# Substitutions in a minibinder against a periplasmic heavy metal sensor

The target is a periplasmic heavy metal sensor from Corynebacterium yudongzhengii.

Target sequence: MVLAAALVGITVLVMHRPDRDQQLAALRTSIELSADEIREVLDEYERFALGEDAESIADRTLRRPALLNDDSPDEDIARFHFEAATARRFLHRLPARTADPGLTAAQLENLLSVTDGRALCLREAWVAARRAGRRLGP

Starting binder sequence: MSSSSLSRYIERLRAAISGNSSEEELRALLAEAIQAAADGDADPDDRFLLQDLIDDILDALRRRRRRR

Backbone model:
């Protein structure tokens, strides 16, 4: 009930059209949260590829070495590296776009939708690539 | 009203790019995206998303050529 009430409250706030500045700020915050999801996946890969802890080393050398190959013939691994590379470019460009004070709510909504889509796609590609890496083994 | 159709358009093209689309299909998608970006009165701020899409398609074409 408390979580449902919080979700309803957020929805009602948007529907009651608060101050324009509040609406735009909420959209920008949402984009930042979605971009953080993208960064989280990229950080997970970076820890796998470059981490110096025993688990990371064991994972990339003994369990999933194929996952490191950005030119893999495996379609799941290749898809992840493509999505990661394109997501890094998107994240690099995103701050200048979200900082533009001239963006309308509709434009921020499109940007949020695209950012959300990338976050989901990248997470799904990461899960599939890790599964493929384990399947392929050393 | 600005439509959510831009974000849906981009989502659909990115799904095709991430899939097993052939080089010929990717070239058709590239031409389509370039035309969408060039269609005159497109909102200049939509240009960011369309240019990002175009760059993604170009990357996909480069990867396909390397893999043969």
């Amino acid at each position: 009930m408390v979580l449902a009430a919080a979700l309803v409250g957020i929805t009602v706030l948007v529907m009651h059209r608060p101050d324009r500045d509040q609406q735009l700020a909420a959209l920008r915050t949402s984009i930042e949260l979605s971009a953080d999801e993208i960064r989280e996946v990229l950080d997970e890969y970076e820890r796998f590829a470059l981490g110096e802890d025993a688990e990371s080393i064991a994972d990339r050398t003994l369990r999933r070495p194929a996952l490191l190959n950005d030119d893999s013939p495996d379609e799941d691994i290749a898809r992840f590296h493509f999505e990661a590379a394109t997501a890094r470019r998107f994240l690099h460009r995103l701050p200048a776009r979200t900082a533009d004070p001239g963006l309308t709510a509709a434009q921020l909504e499109n940007l949020l939708s695209v950012t959300d889509g990338r976050a989901l796609c990248l997470r799904e590609a990461w899960v599939a690539a890790r599964r493929a890496g384990r399947r392929l083994g050393p | 009203m600005s439509s959510s159709s831009l974000s849906r358009y981009i989502e659909r093209l990115r799904a095709a790019i991430s899939g097993n689309s052939s080089e010929e299909e990717l070239r058709a998608l590239l031409a389509e995206a370039i035309q969408a970006a060039a269609d005159g009165d497109a909102d200049p701020d939509d240009r960011f998303l369309l240019q990002d899409l175009i760059d993604d398609i170009l990357d996909a074409l480069r990867r396909r050529r390397r893999r043969r």

All structures and binding changes described here are computed predictions, and none has been measured.

## 1. Asp56Tyr

In the starting design, the first parent sequence, Asp56 of binder helix 3 rests against target Thr86 and forms salt bridges with target Arg89 and Arg118. Its replacement by tyrosine is predicted to be damaging. The variant cannot be placed reliably on the target, but a bulky, neutral ring is probably a poor substitute for a compact carboxylate between arginines.

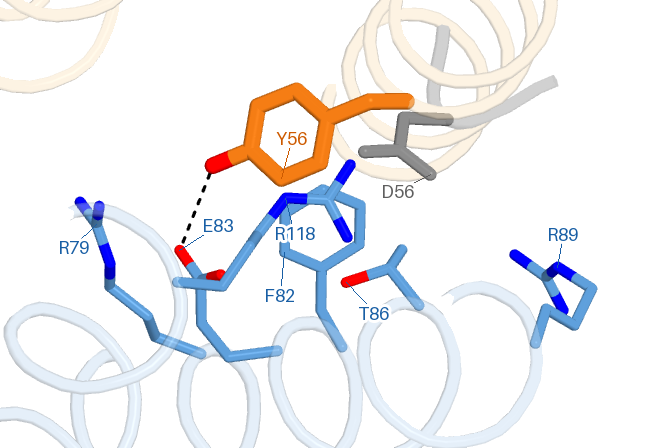
Asp56Tyr near target Thr86, Arg89 and Arg118, with the old side chain gray, the new one orange and target residues blue. In every panel, a dashed line is a polar contact in that particular model; the discussion ignores those that don't recur across predictions.

## 2. Ile10Met

Ile10, in binder helix 1, makes a hydrophobic contact with target Val114. Methionine is predicted to be damaging here, and its binding geometry is uncertain. The branched isoleucine may fit the valine better than a longer, flexible chain does.

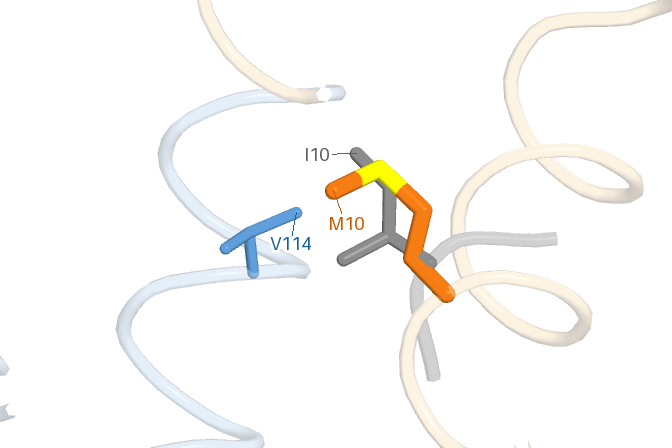
Ile10Met beside target Val114.

## 3. Leu6Met

Binder Leu6, also in helix 1, only grazes target Asn110. The substitution is predicted to be damaging and leaves the complex poorly defined. So faint an original contact does not explain the loss.

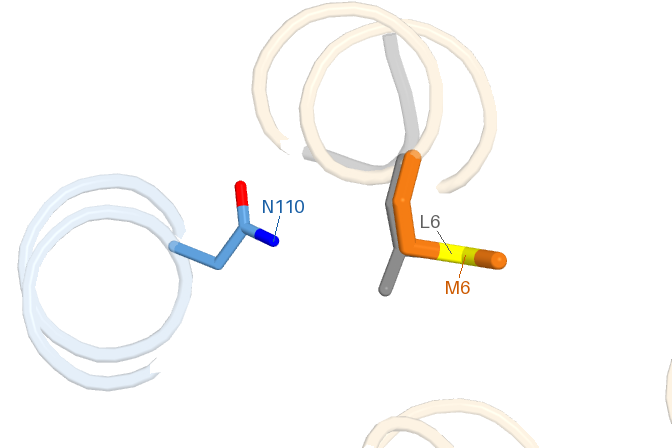
Leu6Met beside target Asn110.

## 4. Asp59Ser

Asp59 of binder helix 3 forms a salt bridge with target Arg89. A damaging effect is predicted for serine. Ser59 still hydrogen-bonds to that arginine, and binder Arg67 gains a salt bridge with target Asp71, but these apparently do not make up for the lost charge pair.

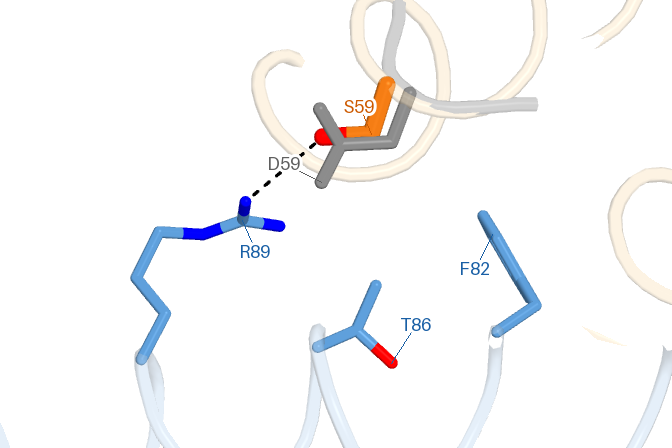
Asp59Ser with target Phe82, Thr86 and Arg89.

## 5. Ser2Val and Arg14His

Binder Ser2 has no lasting target contact. Arg14, in binder helix 1, forms a salt bridge with target Glu83 and lies against target Arg118 despite their like charges. Together the substitutions are predicted to be damaging. Val2 makes no steady contact either, while His14 touches and hydrogen-bonds to Glu83. Loss of the salt bridge is a plausible cause, although the two changes are not separated.

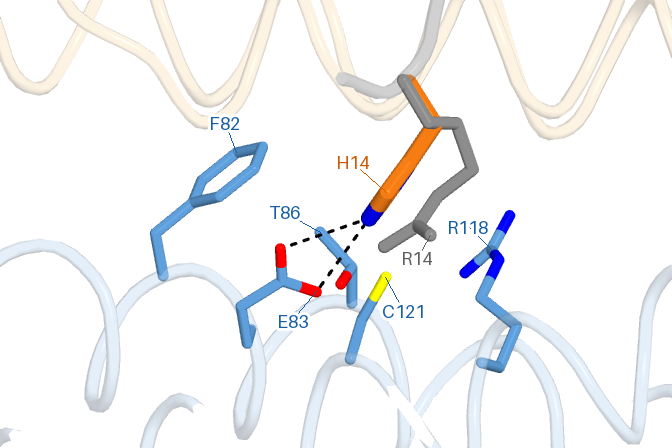
Arg14His with target Phe82, Glu83, Thr86 and Arg118.

## 6. Arg14Asn

Binder Arg14, the partner of target Glu83, now changes alone. Asparagine is predicted to be severely damaging, and no dependable binding arrangement emerges. Together with the histidine variant, this suggests that the position needs arginine's reach and positive charge.

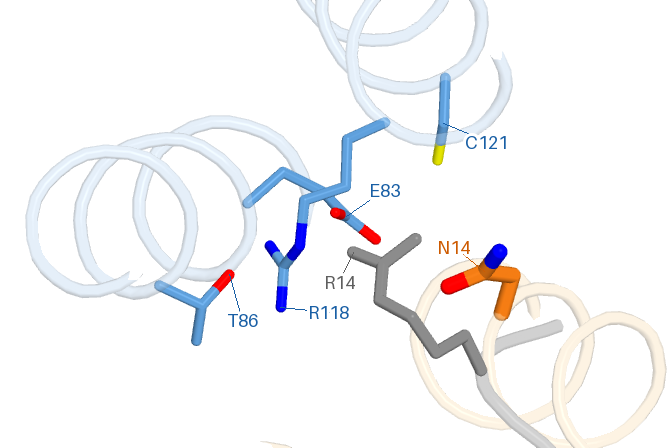
Arg14Asn, laid onto the parent's pose, near target Glu83, Thr86 and Arg118.

## 7. Ala60Phe and Arg67His

In binder helix 3, Ala60 sits against target Phe82, and Arg67 hydrogen-bonds to the backbone of target Ser72. The pair of substitutions is predicted to be damaging. With the variant's placement uncertain, crowding at Phe82 and loss of the backbone bond both remain possible explanations.

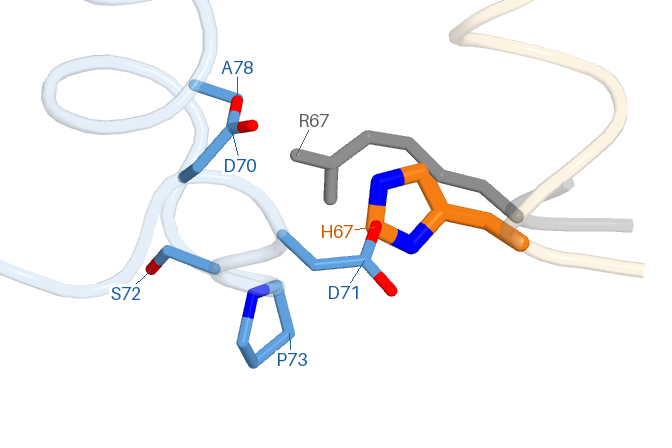
Arg67His near target Asp70, Asp71 and Ser72.

## 8. Asp55Tyr

Asp55 of binder helix 3 forms a salt bridge with target Arg93 and a backbone hydrogen bond with target Arg89. Tyrosine is predicted to be damaging. It keeps the backbone bond and leans on Arg89, while binder Phe48 and Gln51 gain hydrogen bonds to Arg93 and binder Asp45 loses contact with target Leu103. The neutral contacts seem to be worth less than the salt bridge they replace.

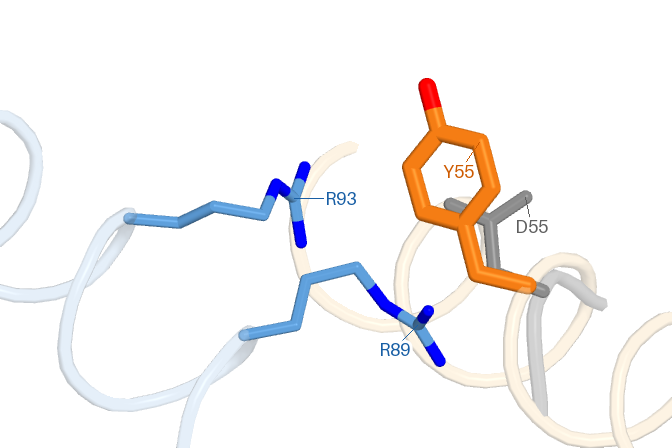
Asp55Tyr with target Arg89 and Arg93.

## 9. Asp46Glu and Arg63Asn

Both positions lie in binder helix 3: Asp46 brushes target Asn110, while Arg63 contacts target Phe82 and hydrogen-bonds to the backbone of target Asp70. The combination is predicted to be tolerated, with essentially no change, and is not carried forward. Glu46 has no steady partner, and Asn63 only skims Phe82. Binder Leu49 gains contact with target Leu111, while binder Asp45 loses its Leu103 contact and Gln107 hydrogen bond on the target. Either the lost contacts matter little or the changes offset each other.

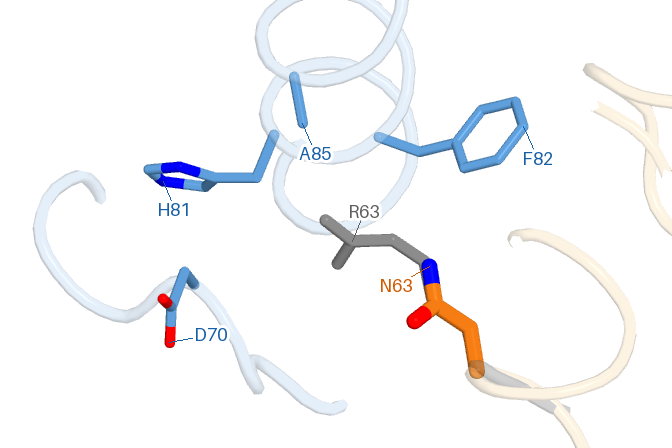
Arg63Asn with target Asp70, His81 and Phe82.

## 10. Arg63His

This trial alters only binder Arg63, which reaches target Asp70 and Phe82. The prediction is that histidine is damaging, with no well-defined complex. Since asparagine is tolerated alongside Asp46Glu, losing arginine may not be the whole explanation, and the ring itself may fit poorly.

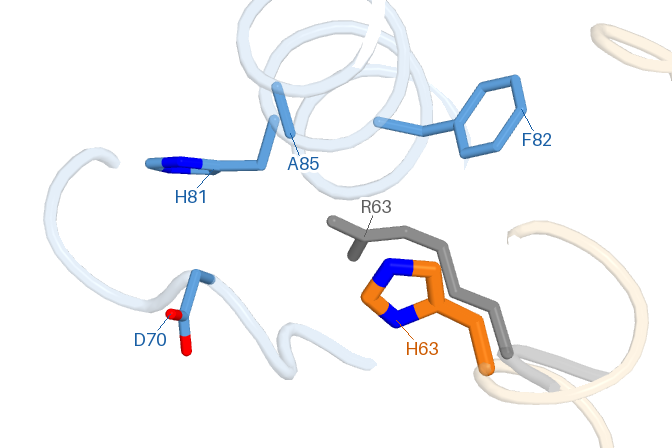
Arg63His with target Asp70, His81 and Phe82.

## 11. Asp59Ala

Binder Asp59, which pairs with target Arg89, is now trimmed to alanine. This is predicted to be damaging. Ala59 makes only a glancing contact with target Phe82. Binder Asp55 settles against Arg89, and binder Asp45 loses its contacts with target Leu103 and Gln107. Serine and alanine both remove the negative charge, which points to the salt bridge as the useful feature.

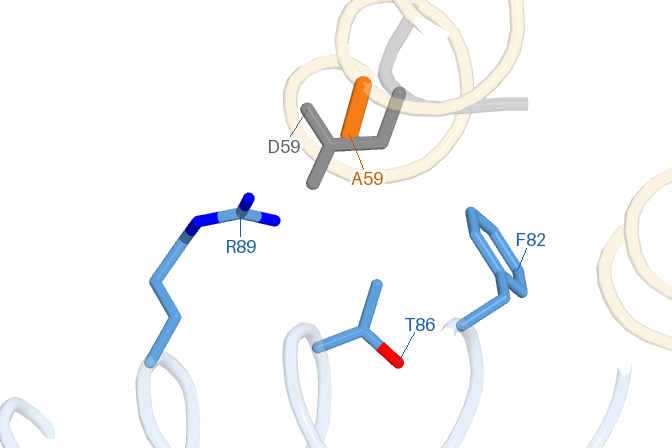
Asp59Ala with target Phe82, Thr86 and Arg89.

## 12. Ser7Asp

Ser7 of binder helix 1 lightly touches target Asn110, Ser113 and Val114. For aspartate the predicted effect is strongly damaging, and the binder's position becomes uncertain. A larger, charged group may be costly to strip of water beside these neutral residues.

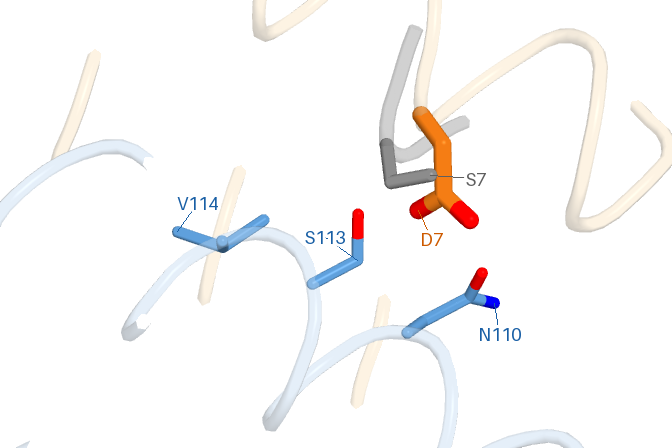
Ser7Asp, laid onto the parent's pose, near target Asn110, Ser113 and Val114.

## 13. Asn20Gly

Asn20, in a binder loop, hydrogen-bonds to target Glu75. Glycine is predicted to be tolerated, leaving binding about the same, and the parent sequence is retained. Gly20 has no stable target contact, and binder Asp45 loses touch with target Leu103. The hydrogen bond probably adds little, as is common where water can replace a polar partner.

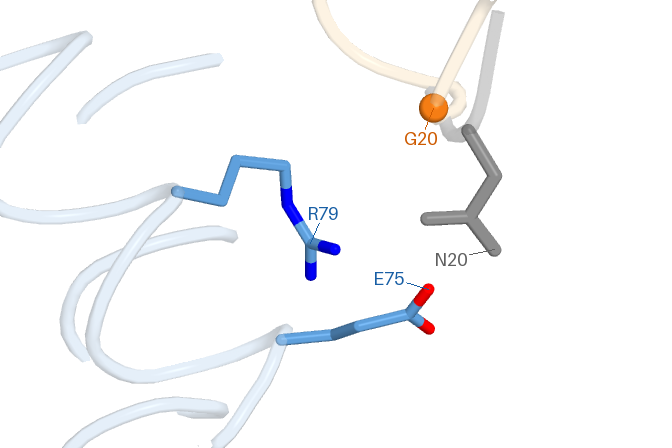
Asn20Gly with target Glu75 and Arg79.

## 14. Phe48Trp

Phe48 of binder helix 3 lies against target Arg93 and Arg97. Tryptophan is predicted to be highly advantageous, and this variant becomes the parent sequence. Trp48 keeps both arginine contacts and extends to target Phe90, Leu94 and Leu111. The larger indole probably fills a hydrophobic recess that phenylalanine leaves open, while still offering an aromatic surface to the arginines.

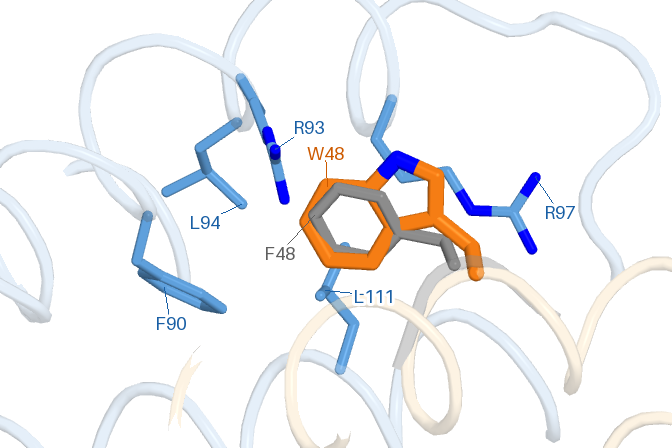
Phe48Trp with target Phe90, Arg93, Leu94, Arg97 and Leu111.

## 15. Asp52Trp

One helical turn from binder Trp48, Asp52 forms salt bridges with target Arg93 and Arg118. Here tryptophan is predicted to be severely damaging. Trp52 contacts target Arg89, Phe90 and Arg93, but the salt bridges vanish, Trp48 loses Phe90 and Arg93, and binder Asp45 loses a backbone hydrogen bond with target Arg97. The new ring appears both to remove a useful charge and to compete with its neighbor.

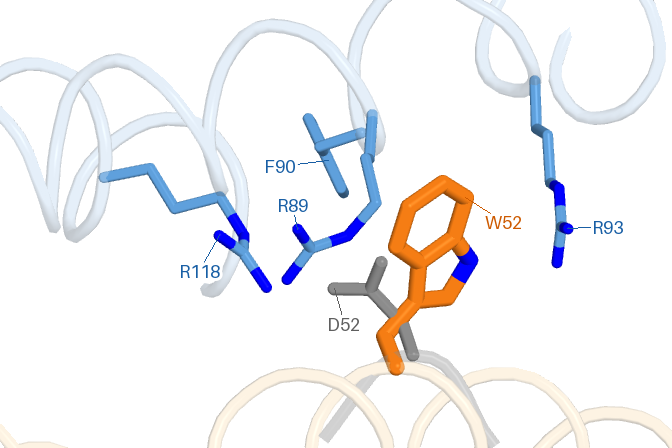
Asp52Trp with target Arg89, Phe90, Arg93 and Arg118.

## 16. Leu49Asn

Leu49 of binder helix 3 nestles against target Asn110 and Val114. The change to asparagine is predicted to be very damaging. Asn49 scarcely reaches Val114. Although binder Asp55 gains contact with target Arg89, binder Arg14 loses contact with target Arg118, and hydrogen bonds from binder Ser18 to target Glu83 and from binder Asp45 to target Arg97 disappear. Leucine's hydrophobic fit may help seat both helices.

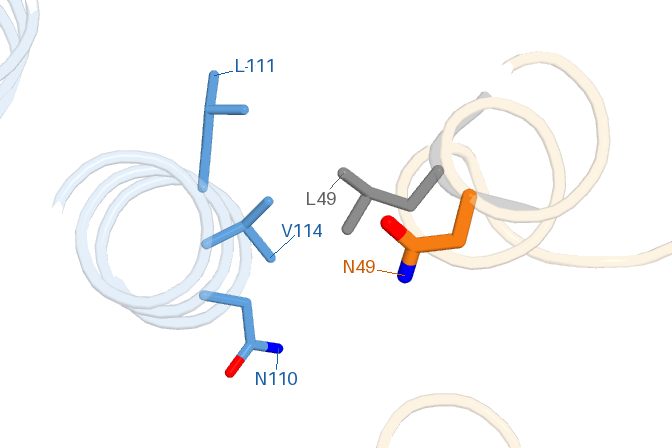
Leu49Asn with target Asn110, Leu111 and Val114.

## 17. Ser4Pro and Pro44Lys

Neither Ser4 in binder helix 1 nor Pro44 in binder helix 3 holds a steady contact with the target. Changing both is predicted to be advantageous, and both substitutions join Trp48 in the parent sequence. Pro4 has no lasting partner, Lys44 just grazes target Arg97, and binder Asp45 loses its backbone hydrogen bond with that arginine. These contacts do not explain the gain. An effect on how the helices begin is conceivable, but neither substitution can be credited alone.

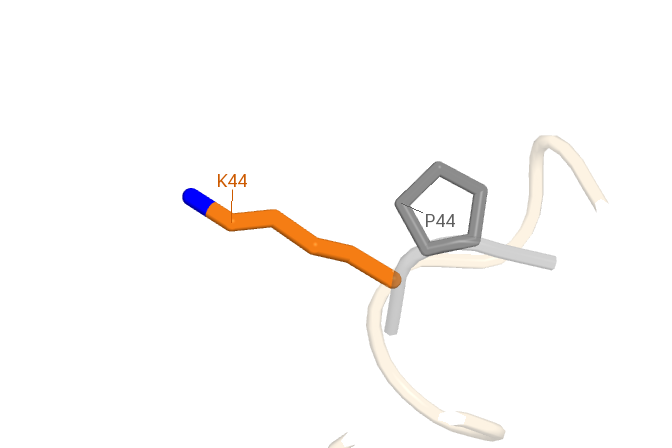
Pro44Lys, with no target residue close enough to be drawn.

## 18. Ser18Ala and Gly40Pro

Ser18 of binder helix 1 hydrogen-bonds to target Glu83 and meets target Arg79 through close contact and a backbone hydrogen bond. Gly40, in a binder loop, has no steady target partner. The double substitution is predicted to be strongly damaging. Ala18 keeps the Arg79 interactions but loses the bond to Glu83, and binder Asn20 loses its bond to target Glu75. Pro40 stays clear of the target. The missing hydroxyl, a loop strained by proline, or both could be responsible.

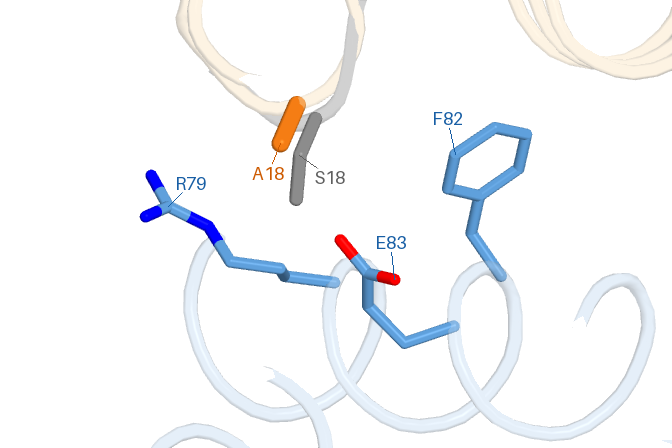
Ser18Ala with target Arg79, Phe82 and Glu83.

## 19. Ala60Met

Binder Ala60 presents its methyl group to target Phe82. A large damaging effect is predicted for methionine. Met60 still touches Phe82, and binder Asp59 and Arg66 gain contacts with target Thr86 and Asp71, respectively. However, binder Ser18, Asn20 and Arg63 lose their hydrogen bonds to target Glu83, Glu75 and Asp70. The extra bulk probably shifts this end of the interface, a reading consistent with the earlier Phe60 variant.

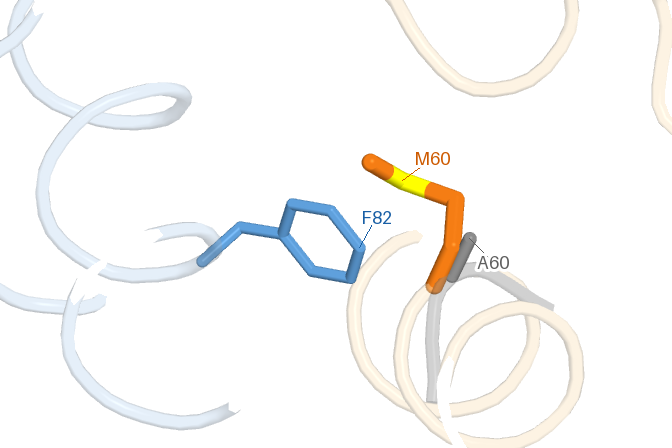
Ala60Met beside target Phe82.

## What the target wants from a binder

The best design carries Ser4Pro, Pro44Lys and Phe48Trp. It is predicted to bind far better than the starting design, with a confidently modelled interface.

Final binder sequence: MSSPSLSRYIERLRAAISGNSSEEELRALLAEAIQAAADGDADKDDRWLLQDLIDDILDALRRRRRRR

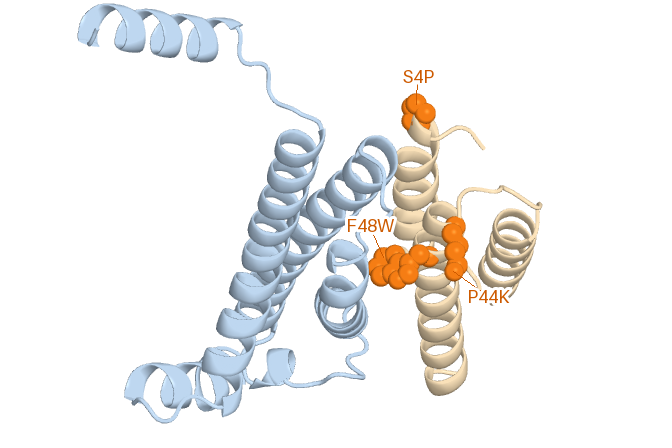
The final complex, with the target pale blue, the binder pale orange and side chains that differ from the start as orange spheres.

The predictions favor an acidic face on binder helix 3, where Asp52, Asp55, Asp56 and Asp59 meet target Arg89, Arg93 and Arg118. Every neutral replacement tried there is damaging. Binder Asp45 adds a salt bridge to target Arg97, though it is never varied. Beside these charges, the predictions favor a large aromatic at binder position 48, with tryptophan reaching target Phe90 and Leu111, and branched hydrophobic residues at binder Ile10 and Leu49 against target Val114.

Around target Phe82, which binder Ile17 also contacts, a small side chain is preferred at binder position 60. Target Glu83 is best served by binder Arg14 and possibly by the hydroxyl of binder Ser18. Binder Asn20 appears dispensable, while Pro4 and Lys44 are supported only as a pair.

The changes to avoid, by these predictions, are trading salt bridges for aromatic contacts, putting a negative charge at binder position 7 or a polar residue at 49, adding bulk at 60, and introducing methionine at 6 or 10 or histidine at 63.